# A nanobody against the sheet face of a DUF4177 protein

Target, a DUF4177 domain-containing protein from Geodermatophilaceae: MPAPARAPGLGGLGWATGYRLGVPTWEYASVITANDAESQRAGVSVKLPGGQSERQQGDTSSVLNRLGSEGWELVSYHSSGAGTWGFEQFWLKRQSGS

Starting nanobody: DVQLVESGGGLVHPGGSLRLSCAASGRTLDDYIVGWFRQAPGKDREFVAAILWSWGFTYYADSVQGRFTISRDNDKNSVYLQMNSLKPEDTAVYYCAATDIWDYPGLGRNPSYWGRGTQVTVSS

In silico complex, binder last:
């Protein structure tokens, strides 16, 4: 029977929870990278929900992969600068209530 | 939150040098990019140089590359702009400015904190 228009008895905890929410909620993180072309050094800064931030030398891929393993999905990227600046910013999301 | 106080401006002949200073107070600059903008009479304010505090990375406008050097002193919470080979075109009010890197998308050309400026005049 394919018609689930009304699911009165199917409302186990999983169904009721999904039915009641209707719309997922999200939390966001950001990653900023900076590069110094002269020295070839790179810096990566991460800001998580709740105002936590961290810095690490180098490897943007490593940071993004770590965030991915923690459930973060990349949702936007932009680069910006005034004159000679080389900054990149990534925004990531994951579903709240993980 | 961050207070910025510039000093070191003045009158100098073409080819001369000046060193600008900017003392910051109010909070640590670990998440900040700090630098210099300038505005000549009748012109838009333009980027000159900046230093990303935590990494020490430096950035320059093309017009000053090779002539100006930005640096920082962590102990004095200060930023410096050494200006060499000055030209009449460098005449402007120089402003120290700072922005939290996490405000970057909303402040690409408008840093959150500004000093009052110091006049630099390059004239014969």
């Amino acid at each position: 029977m394919p018609a689930p228009a009304r699911a009165p008895g199917l409302g186990g905890l999983g169904w009721a929870t999904g039915y009641r929410l209707g719309v997922p909620t999200w939390e966001y993180a950001s990653v900023i990278t900076a590069n110094d072309a002269e020295s070839q050094r790179a810096g990566v800064s991460v800001k998580l929900p709740g105002g936590q931030s961290e810095r690490q030398q180098g490897d943007t891929s490593s940071v993004l992969n770590r965030l991915g393993s923690e459930g973060w999905e990349l949702v936007s990227y932009h680069s910006s600068g005034a004159g000679t600046w080389g900054f990149e910013q990534f925004w990531l999301k994951r579903q709240s209530g993980s | 939150d961050v207070q910025l106080v510039e000093s070191g401006g003045g009158l100098v002949h073409p080819g001369g040098s000046l060193r600008l200073s900017c003392a910051a107070s109010g909070r640590t600059l670990d998440d900040y990019i700090v630098g210099w903008f300038r505005q000549a009479p009748g012109k838009d304010r333009e980027f000159v140089a900046a230093i990303l505090w935590s990494w020490g990375f430096t950035y320059y406008a093309d017009s000053v590359q090779g002539r100006f050097t930005i640096s920082r002193d962590n102990d004095k919470n200060s930023v410096y702009l050494q200006m060499n080979s000055l030209k009449p075109e460098d005449t402007a009010v120089y402003y120290c400015a700072a922005t939290d890197i996490w405000d970057y998308p909303g402040l690409g050309r408008n840093p959150s904190y500004w000093g009052r400026g110091t006049q630099v005049t390059v004239s014969s």

The site was mostly β-strand, taking in the target's Ser30 to Asp36, Arg41 to Lys47 and a stretch bearing Trp85 and Phe87, with Arg55 on a loop. The nanobody met it with all three CDRs and a little framework. Numbering is sequential along each chain, not by an antibody scheme.

Every structure and binding effect here came from a prediction model rather than a laboratory test. Each step was compared with the baseline, the best design up to that point.

## Around target Arg55

The predicted binding call for Trp55Gln, in CDR2, was a loss. The indole had lain against target Gly43, Val44, Arg55 and Gln56, whereas glutamine only grazed that area. Glycine leaves backbone exposed, and a broad ring probably covered it better than a flexible amide.

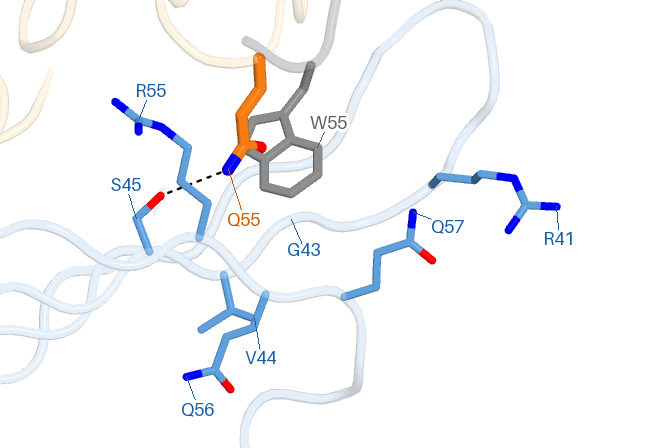
Trp55Gln beside target Gly43, Val44 and Arg55, with the old side chain gray, the new one orange and target residues blue. Each close-up shows one of several predicted models, with close polar atoms joined by dashes; only those that persist from model to model count as bonds in the text.

When Asp31Asn was introduced in CDR1, predicted binding held steady. The aspartate had formed a salt bridge with target Arg55, and asparagine found no lasting contact. The bridge seemed dispensable, perhaps because exposed ion pairs gain little over being solvated. Asp31 stayed.

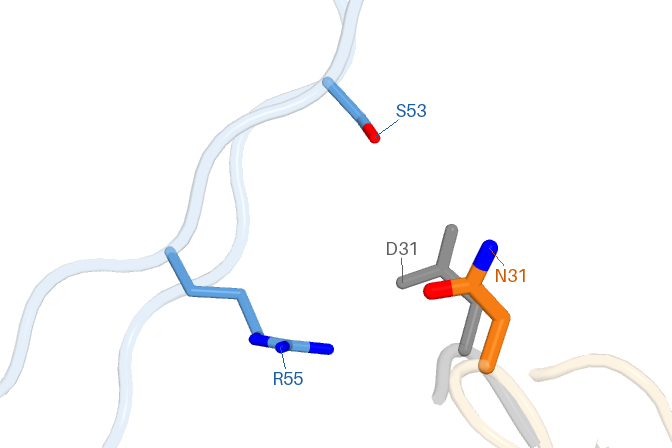
Asp31Asn with target Ser53 and Arg55.

The Ser54Thr variant, in CDR2, looked like a better binder in the model and became the baseline. Both residues rested against target Arg55, so the contacts alone did not explain the gain. The added methyl may have suited the arginine's aliphatic stem, or β-branching may have steadied the loop.

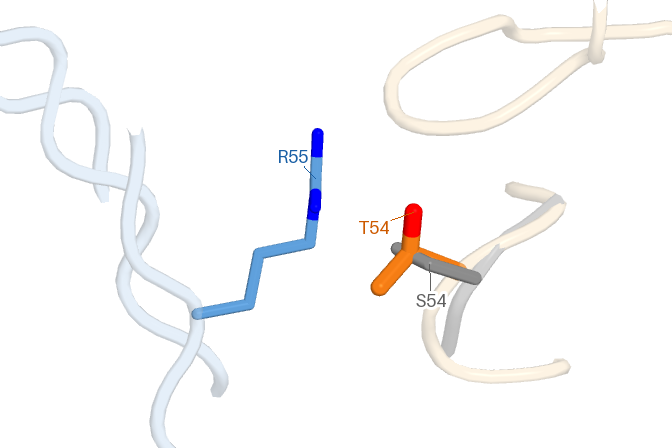
Ser54Thr with target Arg55.

## Target Trp85 and the surface beside it

For Ala50Leu with Tyr59His, both in CDR2, the computed call was a large loss. Leucine only brushed target Trp85, as alanine had, and histidine kept tyrosine's contacts with target Gly83 and Trp85. Elsewhere, binder Asp31 traded its salt bridge for a hydrogen bond to target Ser53. These changes did not account for the size of the drop, and neither substitution was tested alone.

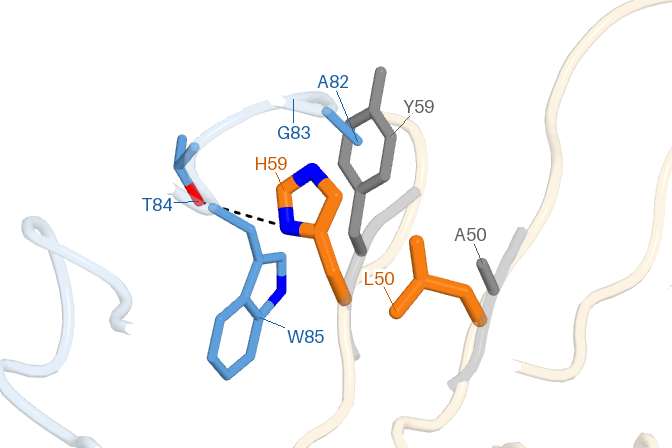
Ala50Leu and Tyr59His with target Ala82, Gly83, Thr84 and Trp85.

Introducing Phe57Lys in CDR2 gave much looser predicted binding. The ring had touched target Ala34, Asp36, Arg41, Ala42 and Trp85. Lysine kept Ala34 and Asp36 and hydrogen-bonded to the backbone of target Asn35, but gave up the rest. A thin chain presumably could not fill the ring's place, and its positive charge may have been unwelcome near target Arg41.

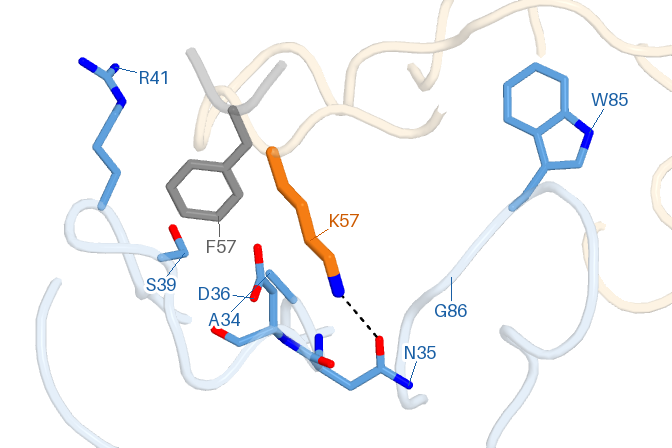
Phe57Lys with target Ala34, Asn35, Asp36, Arg41 and Trp85.

The CDR1 variant carrying Asp31Thr and Ile33Pro was predicted to be a far worse binder. In the baseline, Asp31 had engaged target Ser45 and Arg55, and Ile33 had sat against target Trp85 and Phe87. The model could not place the variant reliably. Proline, which restricts the backbone and lacks an amide hydrogen, was a plausible culprit, but this step could not separate the two.

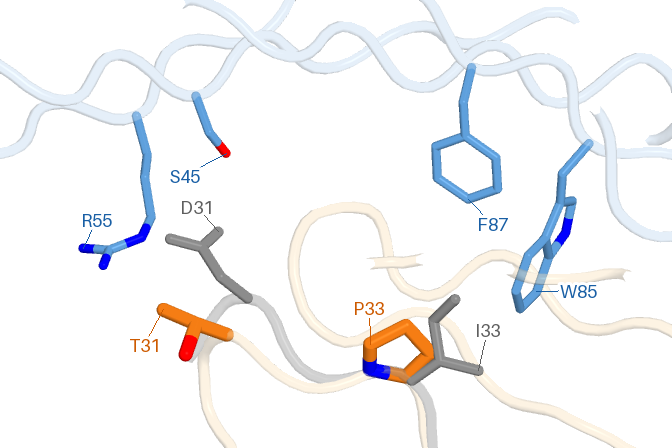
Asp31Thr and Ile33Pro, laid onto the earlier design's pose, with target Ser45, Arg55, Trp85 and Phe87.

The modelled call for Ile33Tyr with Tyr59Arg was no real change, and neither was kept. Tyr33 held target Trp85 but lost Phe87. Arg59 preserved the contacts with target Gly83 and Trp85 and reached Ala82, hydrogen-bonding to its backbone. Both may have been tolerated because they still covered the indole, or a gain may have masked a loss.

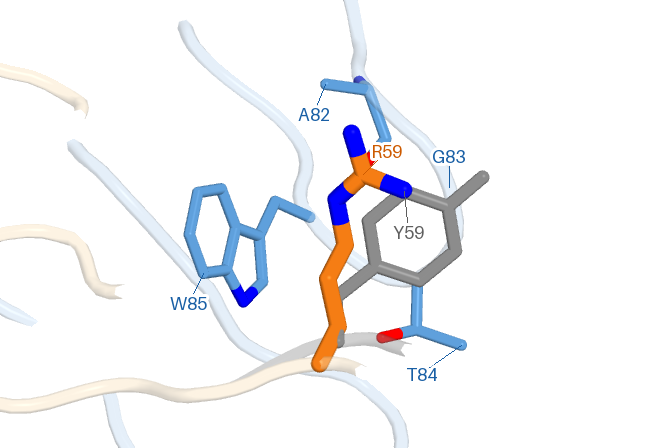
Tyr59Arg with target Ala82, Gly83, Thr84 and Trp85.

With Phe57Leu in CDR2 and Pro105Leu in CDR3, predicted binding became much looser. No trustworthy pose emerged, so there were no new contacts to read. Phe57 had been widely engaged, while Pro105 had no stable partner in this baseline. That put suspicion on the lost ring, although proline can matter through loop shape alone.

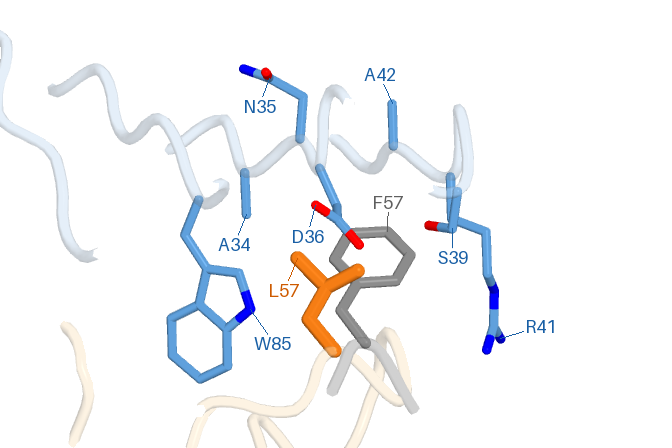
Phe57Leu with target Ala34, Asp36, Arg41, Ala42 and Trp85.

## The CDR3 patch and the CDR1–CDR2 surface

The Trp102Ala variant, in CDR3, looked like a worse binder in the model. Tryptophan had spanned two target strands, touching Ser30, Val31 and Ile32 on one and Ser45, Val46 and Lys47 on the other. Alanine made only a backbone hydrogen bond to target Gln89, apparently poor compensation for uncovering so much sheet.

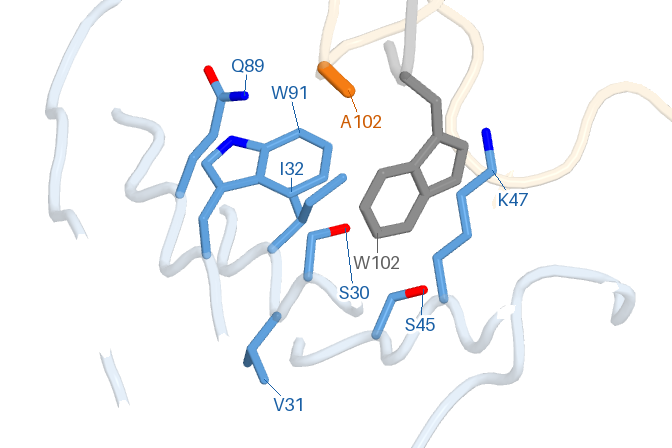
Trp102Ala with target Ser30, Val31, Ile32, Ser45, Lys47 and Gln89.

The predicted call for Leu107Pro, also in CDR3, was a loss. Leucine had leaned on target Phe87, whereas proline touched Ala82 instead. The cost could have come from leaving the aromatic ring or from constraining the loop.

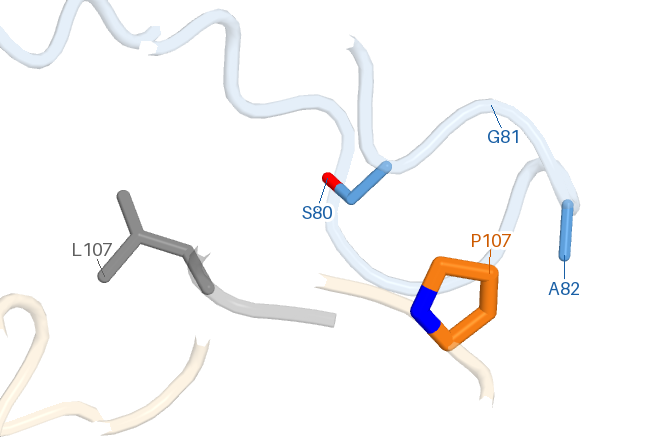
Leu107Pro, with the old binder laid onto the new pose, beside target Ser80, Gly81 and Ala82.

When Ile33Arg and Phe57Leu were introduced together, predicted binding loosened sharply. Arg33 made no persistent contact where isoleucine had met target Trp85 and Phe87, and Leu57 retained only target Arg41. Both positions had let go of target Trp85, a likely reason for the drop, though their shares could not be told apart.

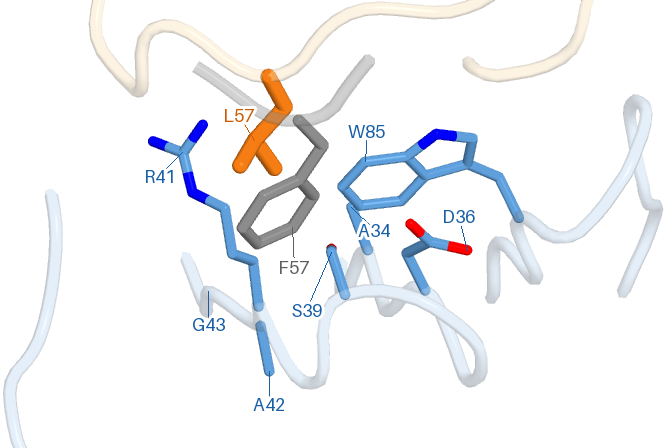
Phe57Leu with target Ala34, Asp36, Arg41, Ala42 and Trp85.

The Pro105Ser variant was predicted to bind neither better nor worse than the baseline. Neither residue held a steady contact with the target, and this CDR3 evidently did not depend on proline's rigidity there. Proline was retained.

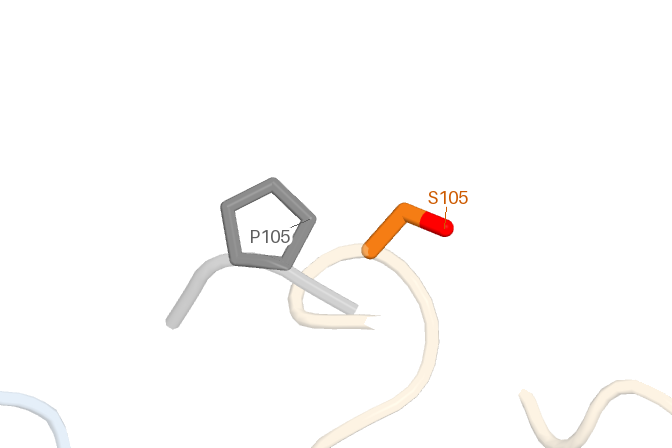
Pro105Ser, with the old binder laid onto the new pose and no target residue close enough to be drawn.

For Asp30Asn in CDR1, the computed call was a loss. Aspartate had rested against target Arg55, and asparagine made only glancing contact. The two are nearly the same size, so the negative charge probably helped here, even without a formal salt bridge.

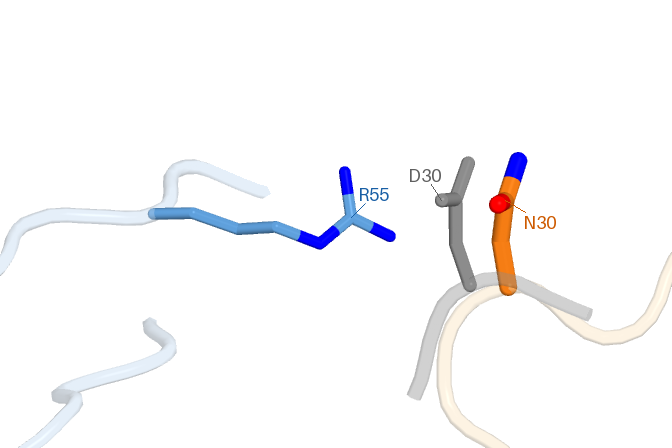
Asp30Asn with target Arg55.

Introducing Asp31Gly with Ile101Val, in CDR1 and CDR3, gave far looser modelled binding. Glycine lost the contacts with target Ser45 and Arg55, and valine touched target Phe87 in place of Ile32. Since Asp31Asn had been tolerated, the missing charge was an unlikely explanation. Glycine's flexibility or the shorter side chain at 101 could have been responsible.

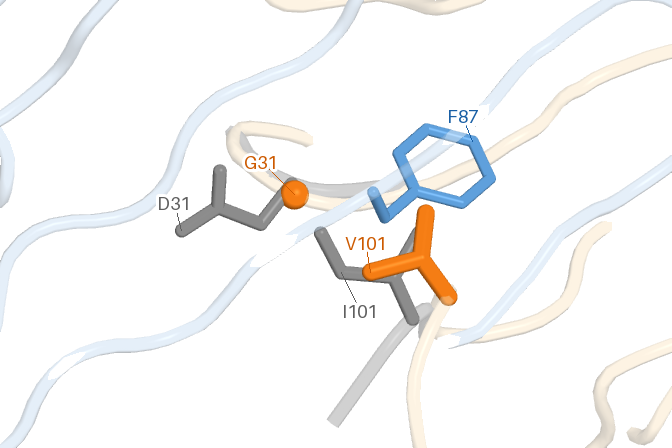
Asp31Gly and Ile101Val, with the old binder laid onto the new pose, beside target Phe87.

## The CDR2 loop and its neighbors

The variant combining Thr54Val and Trp55Phe looked like a better binder in the prediction and became the baseline. Valine stayed against target Arg55, with a methyl replacing threonine's hydroxyl. Phenylalanine kept target Gly43 and Arg55, left Gln56 and Gln57, and picked up Ala34 and Val44. A backbone hydrogen bond to target Arg41 passed from binder residue 55 to Gly56, and binder Asp31 exchanged its salt bridge for a hydrogen bond to target Ser53. The less polar pair may have seated better on the strands, but neither substitution could be credited alone.

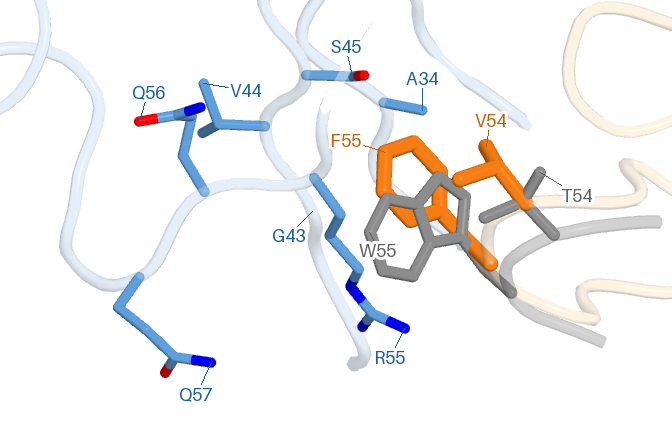
Thr54Val and Trp55Phe with target Ala34, Gly43, Val44 and Arg55.

The predicted call for Leu52Ile in CDR2 was a large loss. Isoleucine still touched target Trp85 and Phe87, but the pose shifted. Binder Ile33 lost target Trp85, Phe57 lost target Ala34, and Gly56 lost its hydrogen bond. Moving the branch nearer the backbone may have upset a close fit against the two rings.

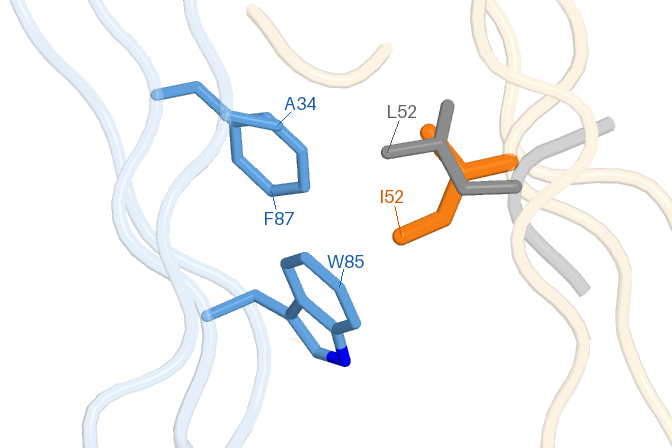
Leu52Ile with target Ala34, Trp85 and Phe87.

When Leu52Ile was paired with Pro105Arg, predicted binding was looser than the baseline's. Ile52 kept both aromatic partners, but the pose moved again, breaking the same contacts of binder Ile33 and Gly56. In this baseline Pro105 had touched target Gln89 and made a backbone hydrogen bond to Ser80, while arginine had no steady partner. The contacts did not explain why the loss was milder than with Leu52Ile alone.

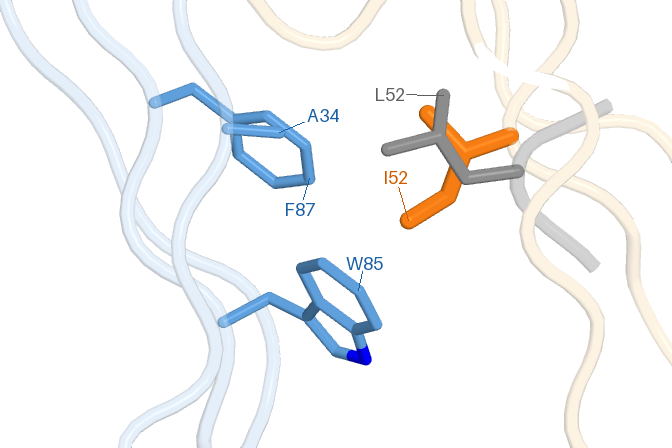
Leu52Ile, in the variant also carrying Pro105Arg, with target Ala34, Trp85 and Phe87.

The Ile33Pro variant looked like a far worse binder in the model. Proline lost hold of target Trp85 and Phe87, the pose shifted, and the hydrogen bonds from binder Asp31 and Gly56 disappeared. Proline alone was thus enough for a large loss, which suggested that it had also contributed when paired with Asp31Thr.

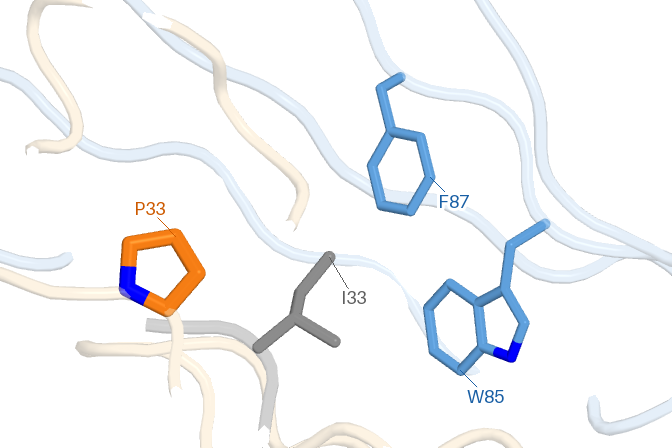
Ile33Pro with target Trp85 and Phe87.

## What this target wants from a binder

The best design carried Ser54Val, reached by way of threonine, and Trp55Phe. It was predicted to bind far better than the starting nanobody, with a confidently modelled interface.

Its sequence: DVQLVESGGGLVHPGGSLRLSCAASGRTLDDYIVGWFRQAPGKDREFVAAILWVFGFTYYADSVQGRFTISRDNDKNSVYLQMNSLKPEDTAVYYCAATDIWDYPGLGRNPSYWGRGTQVTVSS

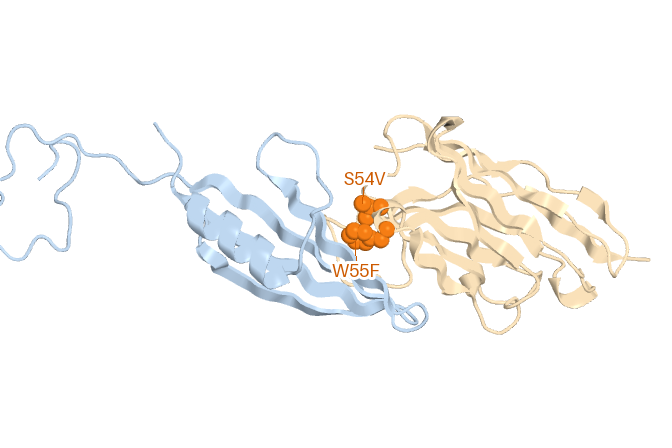
The whole final complex, target pale blue and binder pale orange, with side chains that differ from the start as orange spheres.

The predictions favored broad nonpolar coverage of the sheet. On the binder, that meant phenylalanine at 57 between target Ala34, Arg41 and Trp85, tryptophan at 102 across the strands bearing target Ile32 and Val46, and a ring at 55 over target Gly43 and Val44. Target Trp85 and Phe87 were well served by binder Ile33 and Leu52, with leucine strongly preferred to its isomer at 52. Beside target Arg55, the model favored a small β-branched residue at binder position 54 and aspartate at 30, while the charge at 31 appeared optional.

The predictions argued against proline at binder positions 33 and 107, and against trading the rings at 55, 57 or 102 for polar or small side chains. Leucine at 57 appeared only in double substitutions, but both fared very poorly. New hydrogen bonds did not rescue variants that gave up these rings, and even keeping the same neighbors, as Ile52 did, was no guarantee of keeping the predicted fit.